The target was the protein component of ribonuclease P from Actinomycetota, part of the enzyme that trims the 5′ leader from precursor tRNA. The site lay mainly on two helices, with contributions from a strand and adjoining loops.

Target sequence: MLARENRLRTAEDFRSTMKHGRKATNQHLVIYLNRVDSPHPPRFGFVVAKTVGSAVQRNLVKRRSRAAIRERLSSFQTGDSLVLRALPGLPGLSWNEFLEELDQSLAKLAVSEIR

The starting binder was a nanobody (VHH) with this sequence: QGQLVESGGGLVQPGGSLRLSCADAGDFFSIYQYAWYRQAPGKERELVARIYGSTVTDYADFVKGRFTISRDNAKSTLYLQMNSLKPEDTAMYYCARGKMLISEPDYWGQGTRVTVSA

Predicted starting complex, target first:
Amino acid sequence: MLARENRLRTAEDFRSTMKHGRKATNQHLVIYLNRVDSPHPPRFGFVVAKTVGSAVQRNLVKRRSRAAIRERLSSFQTGDSLVLRALPGLPGLSWNEFLEELDQSLAKLAVSEIR
Amino acid sequence: QGQLVESGGGLVQPGGSLRLSCADAGDFFSIYQYAWYRQAPGKERELVARIYGSTVTDYADFVKGRFTISRDNAKSTLYLQMNSLKPEDTAMYYCARGKMLISEPDYWGQGTRVTVSA
Repeated sequence: MLARENRLRTAEDFRSTMKHGRKATNQHLVIYLNRVDSPHPPRFGFVVAKTVGSAVQRNLVKRRSRAAIRERLSSFQTGDSLVLRALPGLPGLSWNEFLEELDQSLAKLAVSEIR
Repeated sequence: QGQLVESGGGLVQPGGSLRLSCADAGDFFSIYQYAWYRQAPGKERELVARIYGSTVTDYADFVKGRFTISRDNAKSTLYLQMNSLKPEDTAMYYCARGKMLISEPDYWGQGTRVTVSA
């Protein structure tokens, strides 16, 4: 459960983040991060297409993604916009496997953002 | 709060090796980045190596393949394997912990001294 202030809301917000953000691809997810000089709090969006799984599986992915991001909120700063796009297979991962892919993807972005 | 404790420093001859260790008494999560920094007398503290998560690493140019950063999550320990040591590697070595996407570390250790001299 992310606070309303931490949610990407419009199609334009998602599109802009994925167009202008830096991308890290893993086996079962893609992360886009757009870091700009802006006062807005960090904002997050989740793209889970029907090809990812059943409605139950897609809801599971959304819940896990929100919980994982909430735990990592302090690693983001004002002006951050992030989109997590689920790929087929993601619902089949264990919780720890999901976190490992997410954290590896964030690590790839960290190398290029911090340098 | 979390505490970082370095060990493994000492006196070594040029060409020798040392393995530095850093124990993190707090939680040791993949959500942190860990780094080794060094500071020689009269110089600014400089990054030596950084590890993000379990496998993503970044090294200063002067390392040139001589040092390897690694971590053992089961032991909550960060390592720096230092090979082919040179006199210019003489410095106080510090481990540091920070949030994954924030460049400034949250915590620093007290440091361990490395002296490379004939």

Residues are numbered sequentially along each chain, not by an antibody scheme. All structures, and every gain, loss or lack of change in binding, were estimated by computation rather than measured.

In the starting model, the binder's CDR3 placed Met100 against target Leu106, Ala107 and Ala110, and Leu101 against target Leu33, Phe76 and Ala110. In CDR2, Tyr52 and Val56 met the target's C-terminal helix, and Asp58 formed a salt bridge with target Arg115. CDR1 contributed Ser30 and Ile31. Each step was made on the running best and compared with it.

In step 1, predicted binding to the target improved after S30N, and the substitution was carried forward. Binder Ser30 had formed a hydrogen bond to target Asp103, whereas Asn30 only grazed that residue. An amide reaches farther than a hydroxyl and can both donate and accept hydrogen bonds, but the contacts at this step did not explain the gain.

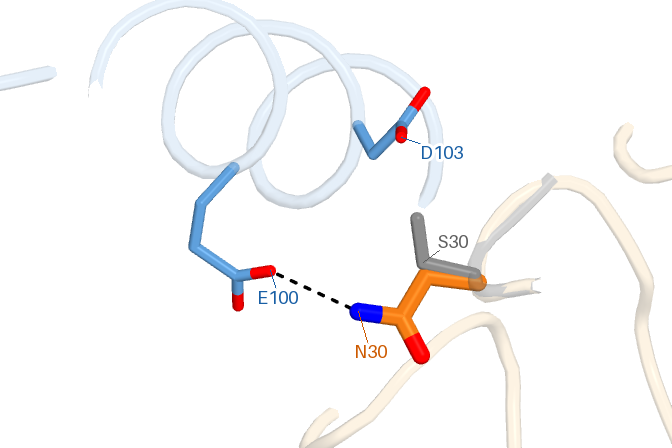
S30N is shown with target Glu100 and Asp103, with the old side chain in gray, the new one in orange and target residues in blue. Throughout, dashed lines are the polar contacts of just the one model drawn; some don't hold up in repeat predictions, and the text doesn't count them.

Step 2 combined N30M, S54N and L101Y, and the computed consequence for complex formation was a large loss. The variant could not be placed reliably on the target. Binder Asn30 and Ser54 had made little or no contact, but Leu101 had nestled among target Leu33, Phe76, Leu109 and Ala110, with a backbone hydrogen bond to Arg35. A larger, more polar tyrosine may have fitted that hydrophobic patch poorly, although its effect was not isolated.

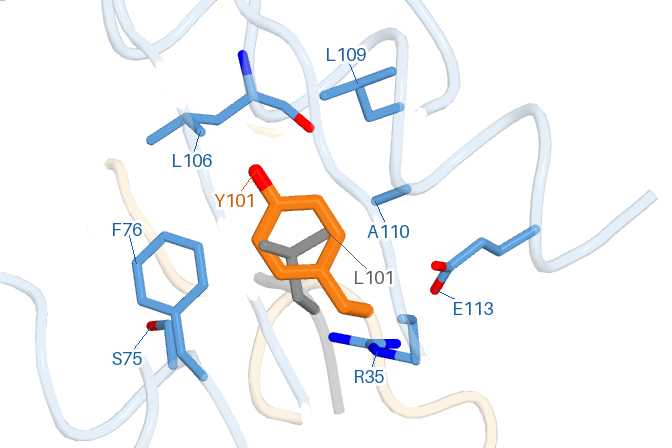
L101Y is shown with target Arg35, Ser75, Phe76, Leu106, Leu109, Ala110 and Glu113.

In step 3, the binder bearing Y52L was predicted to perform like the running best and was not kept. In CDR2, Tyr52 had covered target Ala107, Ala110 and Val111. Leucine retained Ala107 and Val111, while binder Arg50 gained contact with target Ile114. An aliphatic side chain apparently served this nonpolar helix face as well as a ring did.

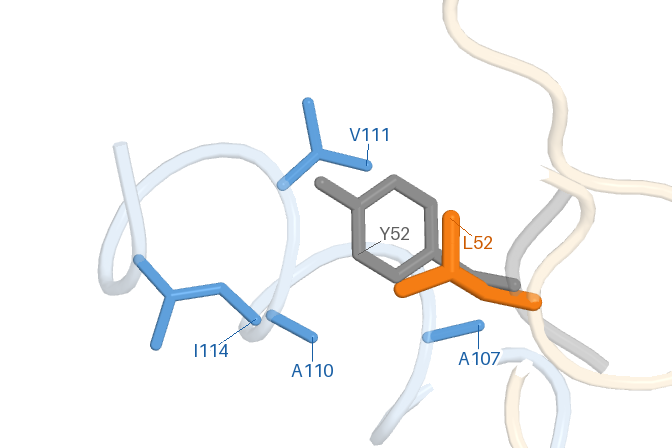
Y52L is shown with target Ala107, Ala110, Val111 and Ile114.

In the I102S variant of step 4, the binder's modelled hold on the target was far weaker. Ile102 in CDR3 had rested against target Ser75, and with serine there the binder had no dependable placement. This single substitution suggested that the position needed more bulk or reach than serine offered.

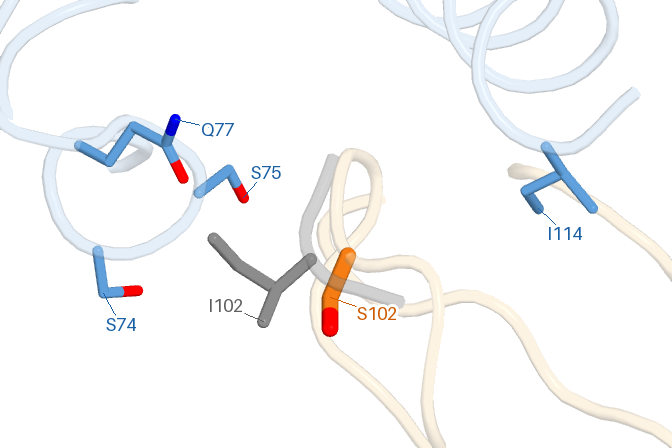
I102S is shown with target Ser74, Ser75, Gln77 and Ile114.

Judged against the running best, I31W in step 5 conferred essentially no change in predicted binding and was set aside. Binder Ile31 had lain against target Arg72, and tryptophan kept that contact while also reaching target Asp103. Covering more of this charged patch with a neutral ring brought no evident benefit.

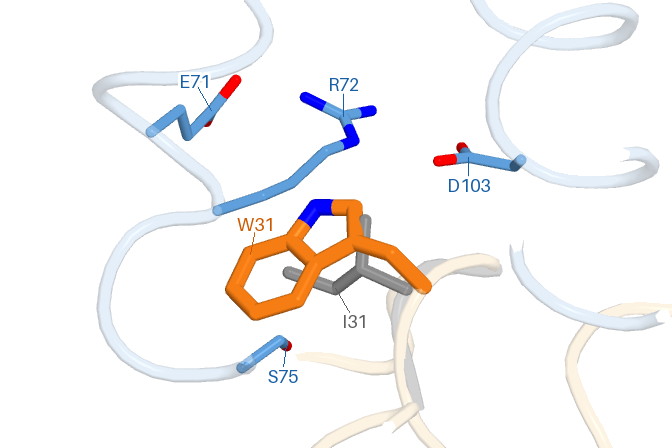
I31W is shown with target Glu71, Arg72, Ser75 and Asp103.

The K99Y variant of step 6 was expected to bind less strongly than the running best. Both side chains at this CDR3 position touched target Ser74 and Ser75. The variant also added contacts from binder Asn30 to target Asp103 and from binder Leu101 to target Ser75, so the contacts did not account for the decline. Flexible, charged lysine may have suited this polar surface better than a rigid ring.

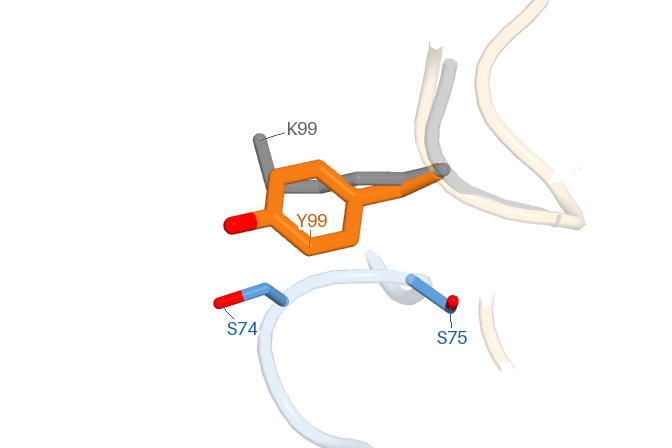
K99Y is shown with target Ser74 and Ser75.

After N30K, T55S and I102S in step 7, predicted binding was greatly reduced, and no reliable arrangement of the complex emerged. Binder Asn30 and Thr55 had only brushed target Asp103 and Gln104, respectively, while Ile102 had leaned on target Ser75. I102S had been very damaging alone and could have sufficed here, leaving the effects of the other two substitutions unknown.

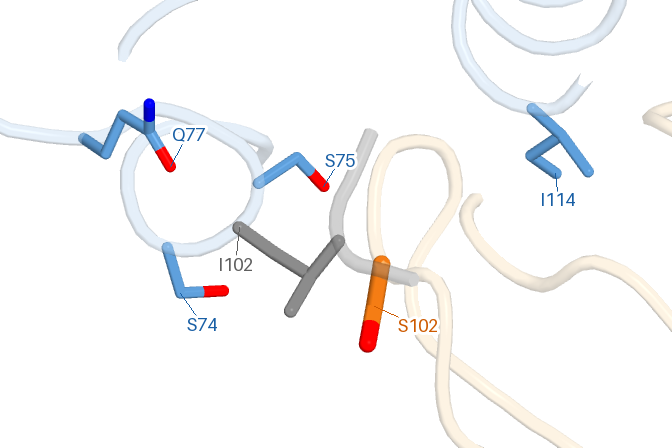
I102S is shown with target Ser74, Ser75, Gln77 and Ile114.

Step 8 combined I31R, Y52L and I102R, and the computed consequence for complex formation was a large gain. All three joined S30N in the running best. Binder Arg31 kept the contact with target Arg72 and formed a salt bridge with Glu71, although this put its charge near the like charge of Arg72. Binder Leu52 covered target Ala107, Ala110 and Val111, as tyrosine had.

Binder Arg102 retained the contact with target Ser75, reached Gln77 and formed hydrogen bonds to the backbone of Ser74 and Phe76, a role suited to a long side chain rich in donors. Binder Leu101 gained packing and a backbone hydrogen bond with target Ser75, while binder Asp58 lost its packing against target Arg115. Since Y52L alone had been neutral, the arginines were the likelier source of the gain, but their shares could not be separated.

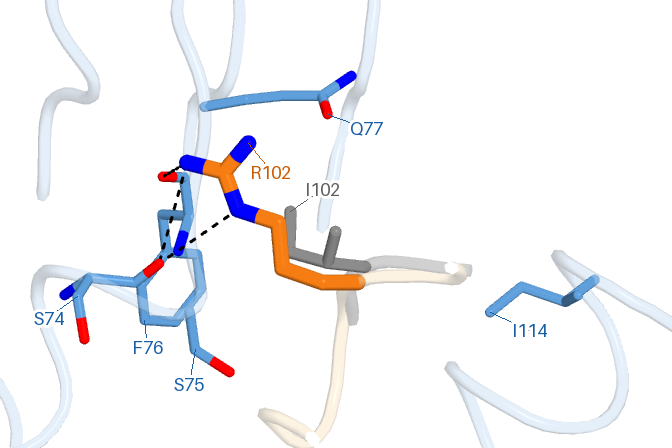
I102R is shown with target Ser74, Ser75, Phe76, Gln77 and Ile114.

In step 9, the binder bearing R31Y was predicted to underperform the running best by a wide margin. Tyrosine still lay against target Arg72 but could not replace the salt bridge to Glu71. Hydrogen bonds from binder Ser54 to target Glu100 and from binder Leu101 to target Ser75 also disappeared. Arginine thus seemed worth keeping despite the neighboring positive charge.

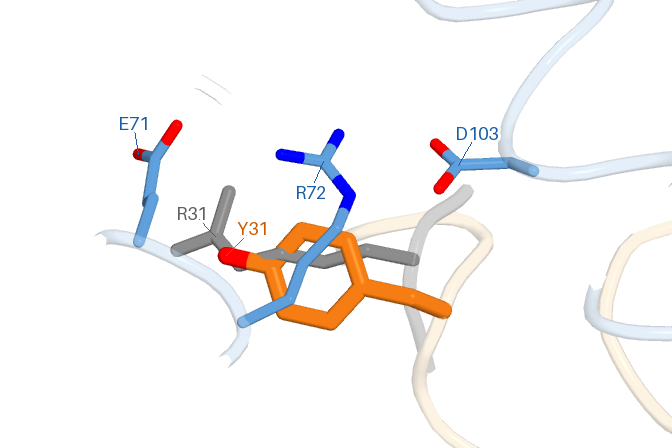
R31Y is shown with target Glu71, Arg72 and Asp103.

With R31Y, R50Q and D58G in step 10, the binder's modelled hold was far weaker. The salt bridge to target Glu71 was again lost, as was the backbone hydrogen bond between binder Leu101 and target Ser75, although Leu101 gained contact with target Leu109. Binder Gln50 touched target Ile114 as arginine had, and Gly58 gave up a marginal contact with target Arg115. R31Y alone could have explained the result.

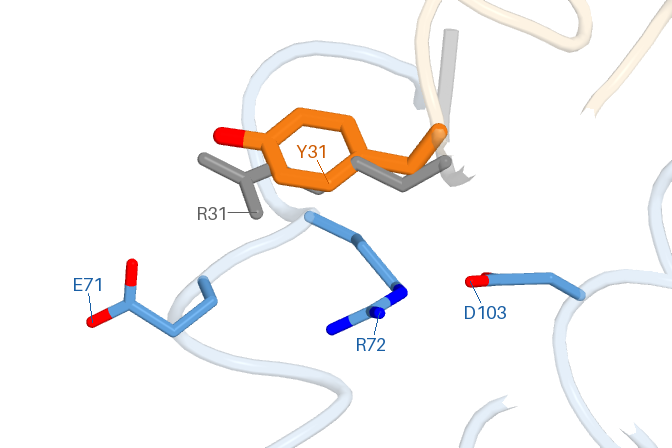
R31Y is shown with target Glu71, Arg72 and Asp103.

Relative to the running best, R31W, L52I and V56F in step 11 conferred greatly diminished predicted binding. Binder Trp31 contacted target Arg72 without the Glu71 salt bridge. Binder Ile52 preserved leucine's contacts, and Phe56 spread from target Ala107 onto Lys108 and Val111. Binder Asn30 and Ser54 lost the hydrogen bonds they had by then made to target Glu100, and binder Met100 lost its backbone bond to target Ser75. Removing Arg31 plausibly contributed, but no single cause was established.

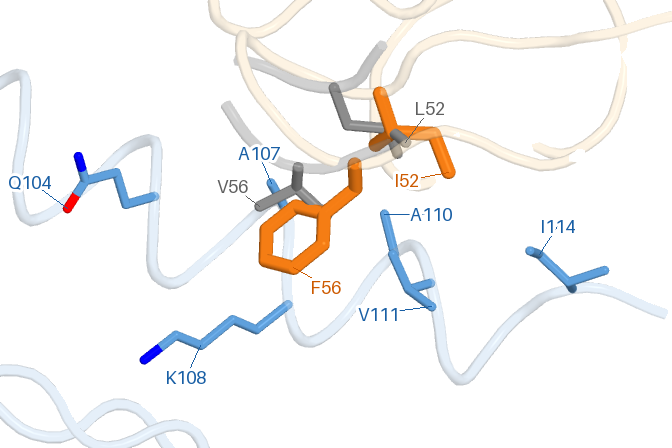
L52I and V56F are shown with target Gln104, Ala107, Lys108, Ala110, Val111 and Ile114.

The F29S variant of step 12 was expected to bind more strongly than the running best, and replaced it. Neither phenylalanine nor serine at this CDR1 position made persistent contact with the target. Elsewhere, binder Asp58 gained packing against target Val111 and Arg115, and binder Met100 against target Asp103. The benefit was presumably indirect, perhaps arising from a change in how the loops settled.

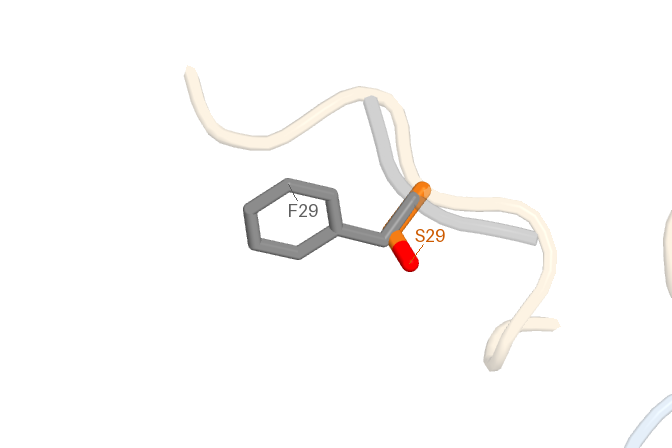
F29S is shown, with no target residue near enough to be drawn.

In step 13, predicted binding fell sharply after M100Y. Tyrosine kept methionine's contacts with target Asp103, Leu106 and Ala107, but binder positions 100 and 101 both lost their backbone hydrogen bonds to target Ser75. Binder Leu52 and Asp58 also lost packing against target Ala110 and Arg115, respectively. The rigid ring may have displaced the CDR3 backbone where flexible methionine had let it sit close.

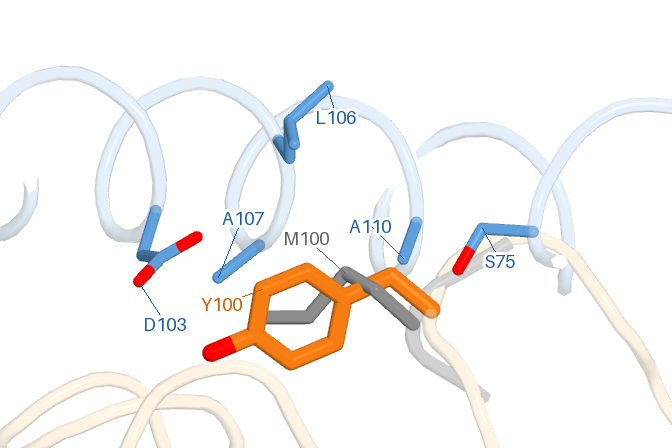
M100Y is shown with target Ser75, Asp103, Leu106, Ala107 and Ala110.

Step 14 introduced R31N, whose computed consequence for complex formation was a loss. Both residues contacted target Arg72, and the running best no longer showed the Glu71 salt bridge, so a broken bridge could not be invoked. Binder Val56, Asp58 and Met100 lost packing against target Val111, Arg115 and Asp103, respectively. Arginine's length or charge may have helped to seat the wider interface.

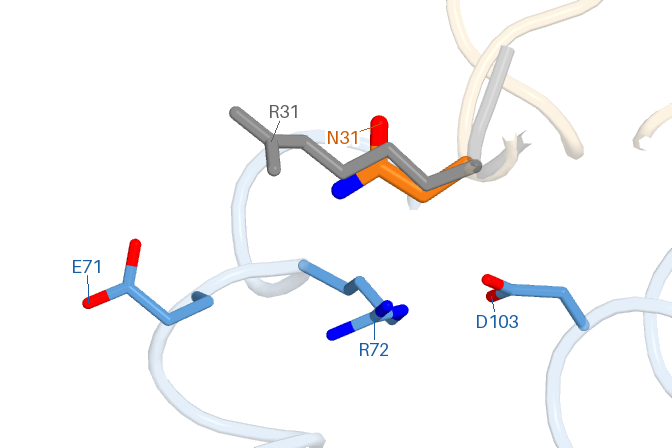
R31N is shown with target Glu71, Arg72 and Asp103.

In step 15, the binder bearing V56F underperformed the running best in the prediction. Valine had touched target Ala107 and Val111, and phenylalanine added Gln104 and Lys108. However, binder Asp58 lost packing against target Val111 and Arg115, and binder Tyr59 lost its backbone hydrogen bond to that arginine. The extra bulk appeared to gain local contact at the expense of the adjoining part of CDR2.

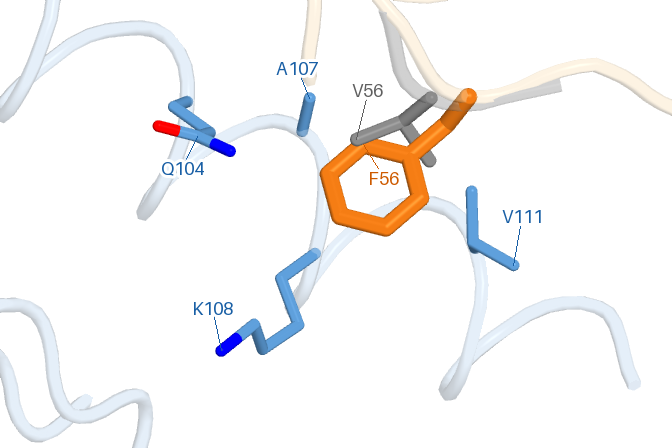
V56F is shown with target Gln104, Ala107, Lys108 and Val111.

With L52D, Y59K and R102Y in step 16, the modelled hold on the target was far weaker, and the binder's position became uncertain. L52D put a charge where leucine had covered nonpolar target Ala107, Ala110 and Val111. R102Y removed the side chain that had bonded to the backbone of target Ser74 and Phe76, and Y59K altered a residue that had made a backbone bond to target Arg115. The first two seemed the likelier causes, but neither was tested alone.

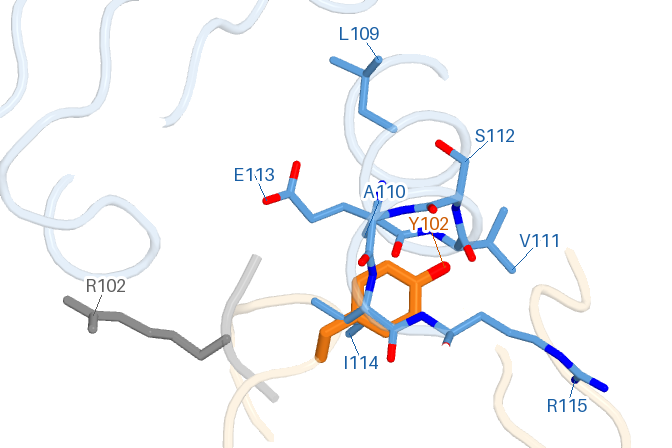
R102Y is shown with the variant overlaid on the earlier design's pose, alongside target Leu109 through Arg115.

The best design overall came from step 12 and carried F29S, S30N, I31R, Y52L and I102R. It was predicted to bind far better than the starting nanobody, with a confidently modelled interface.

Final sequence: QGQLVESGGGLVQPGGSLRLSCADAGDFSNRYQYAWYRQAPGKERELVARILGSTVTDYADFVKGRFTISRDNAKSTLYLQMNSLKPEDTAMYYCARGKMLRSEPDYWGQGTRVTVSA

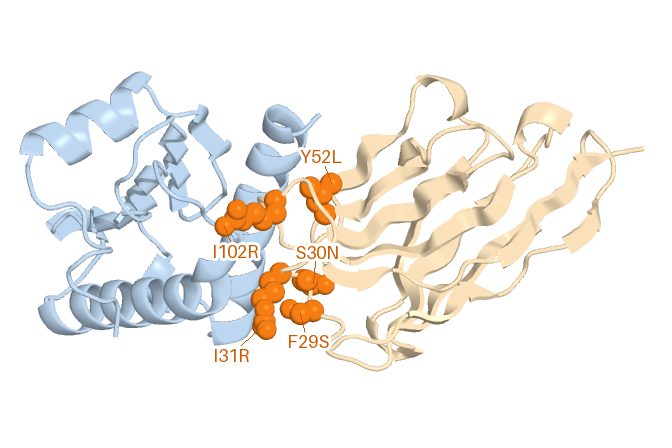
The whole final complex is shown with the target in pale blue, the binder in pale orange and side chains that differ from the start as orange spheres.

Taken together, the predictions favored a CDR3 held closely against target Ser75 by backbone hydrogen bonds. In the binder, this went with lysine at 99, flexible hydrophobic methionine at 100, leucine at 101 against target Leu33 and Phe76, and a long hydrogen-bond donor, arginine, at 102. In CDR2, they favored nonpolar coverage of the target helix around Ala107 and Val111, with leucine or tyrosine at 52 and compact valine at 56. Polar contacts bordered this patch in the final model: binder Asp58 and framework Asp61 formed salt bridges with target Arg115, and binder Asn30 and Ser54 formed hydrogen bonds to target Glu100. In CDR1, serine was preferred to phenylalanine at 29, asparagine to serine at 30, and arginine to tyrosine or asparagine at 31.

The predictions disfavored serine at binder position 102, tyrosine at 99 or 100, and phenylalanine at 56. Aspartate at 52 and tyrosine at 101 or 102 were also suspect, though tried only in combinations. Introducing an aromatic ring never improved predicted binding, even where it touched more of the target.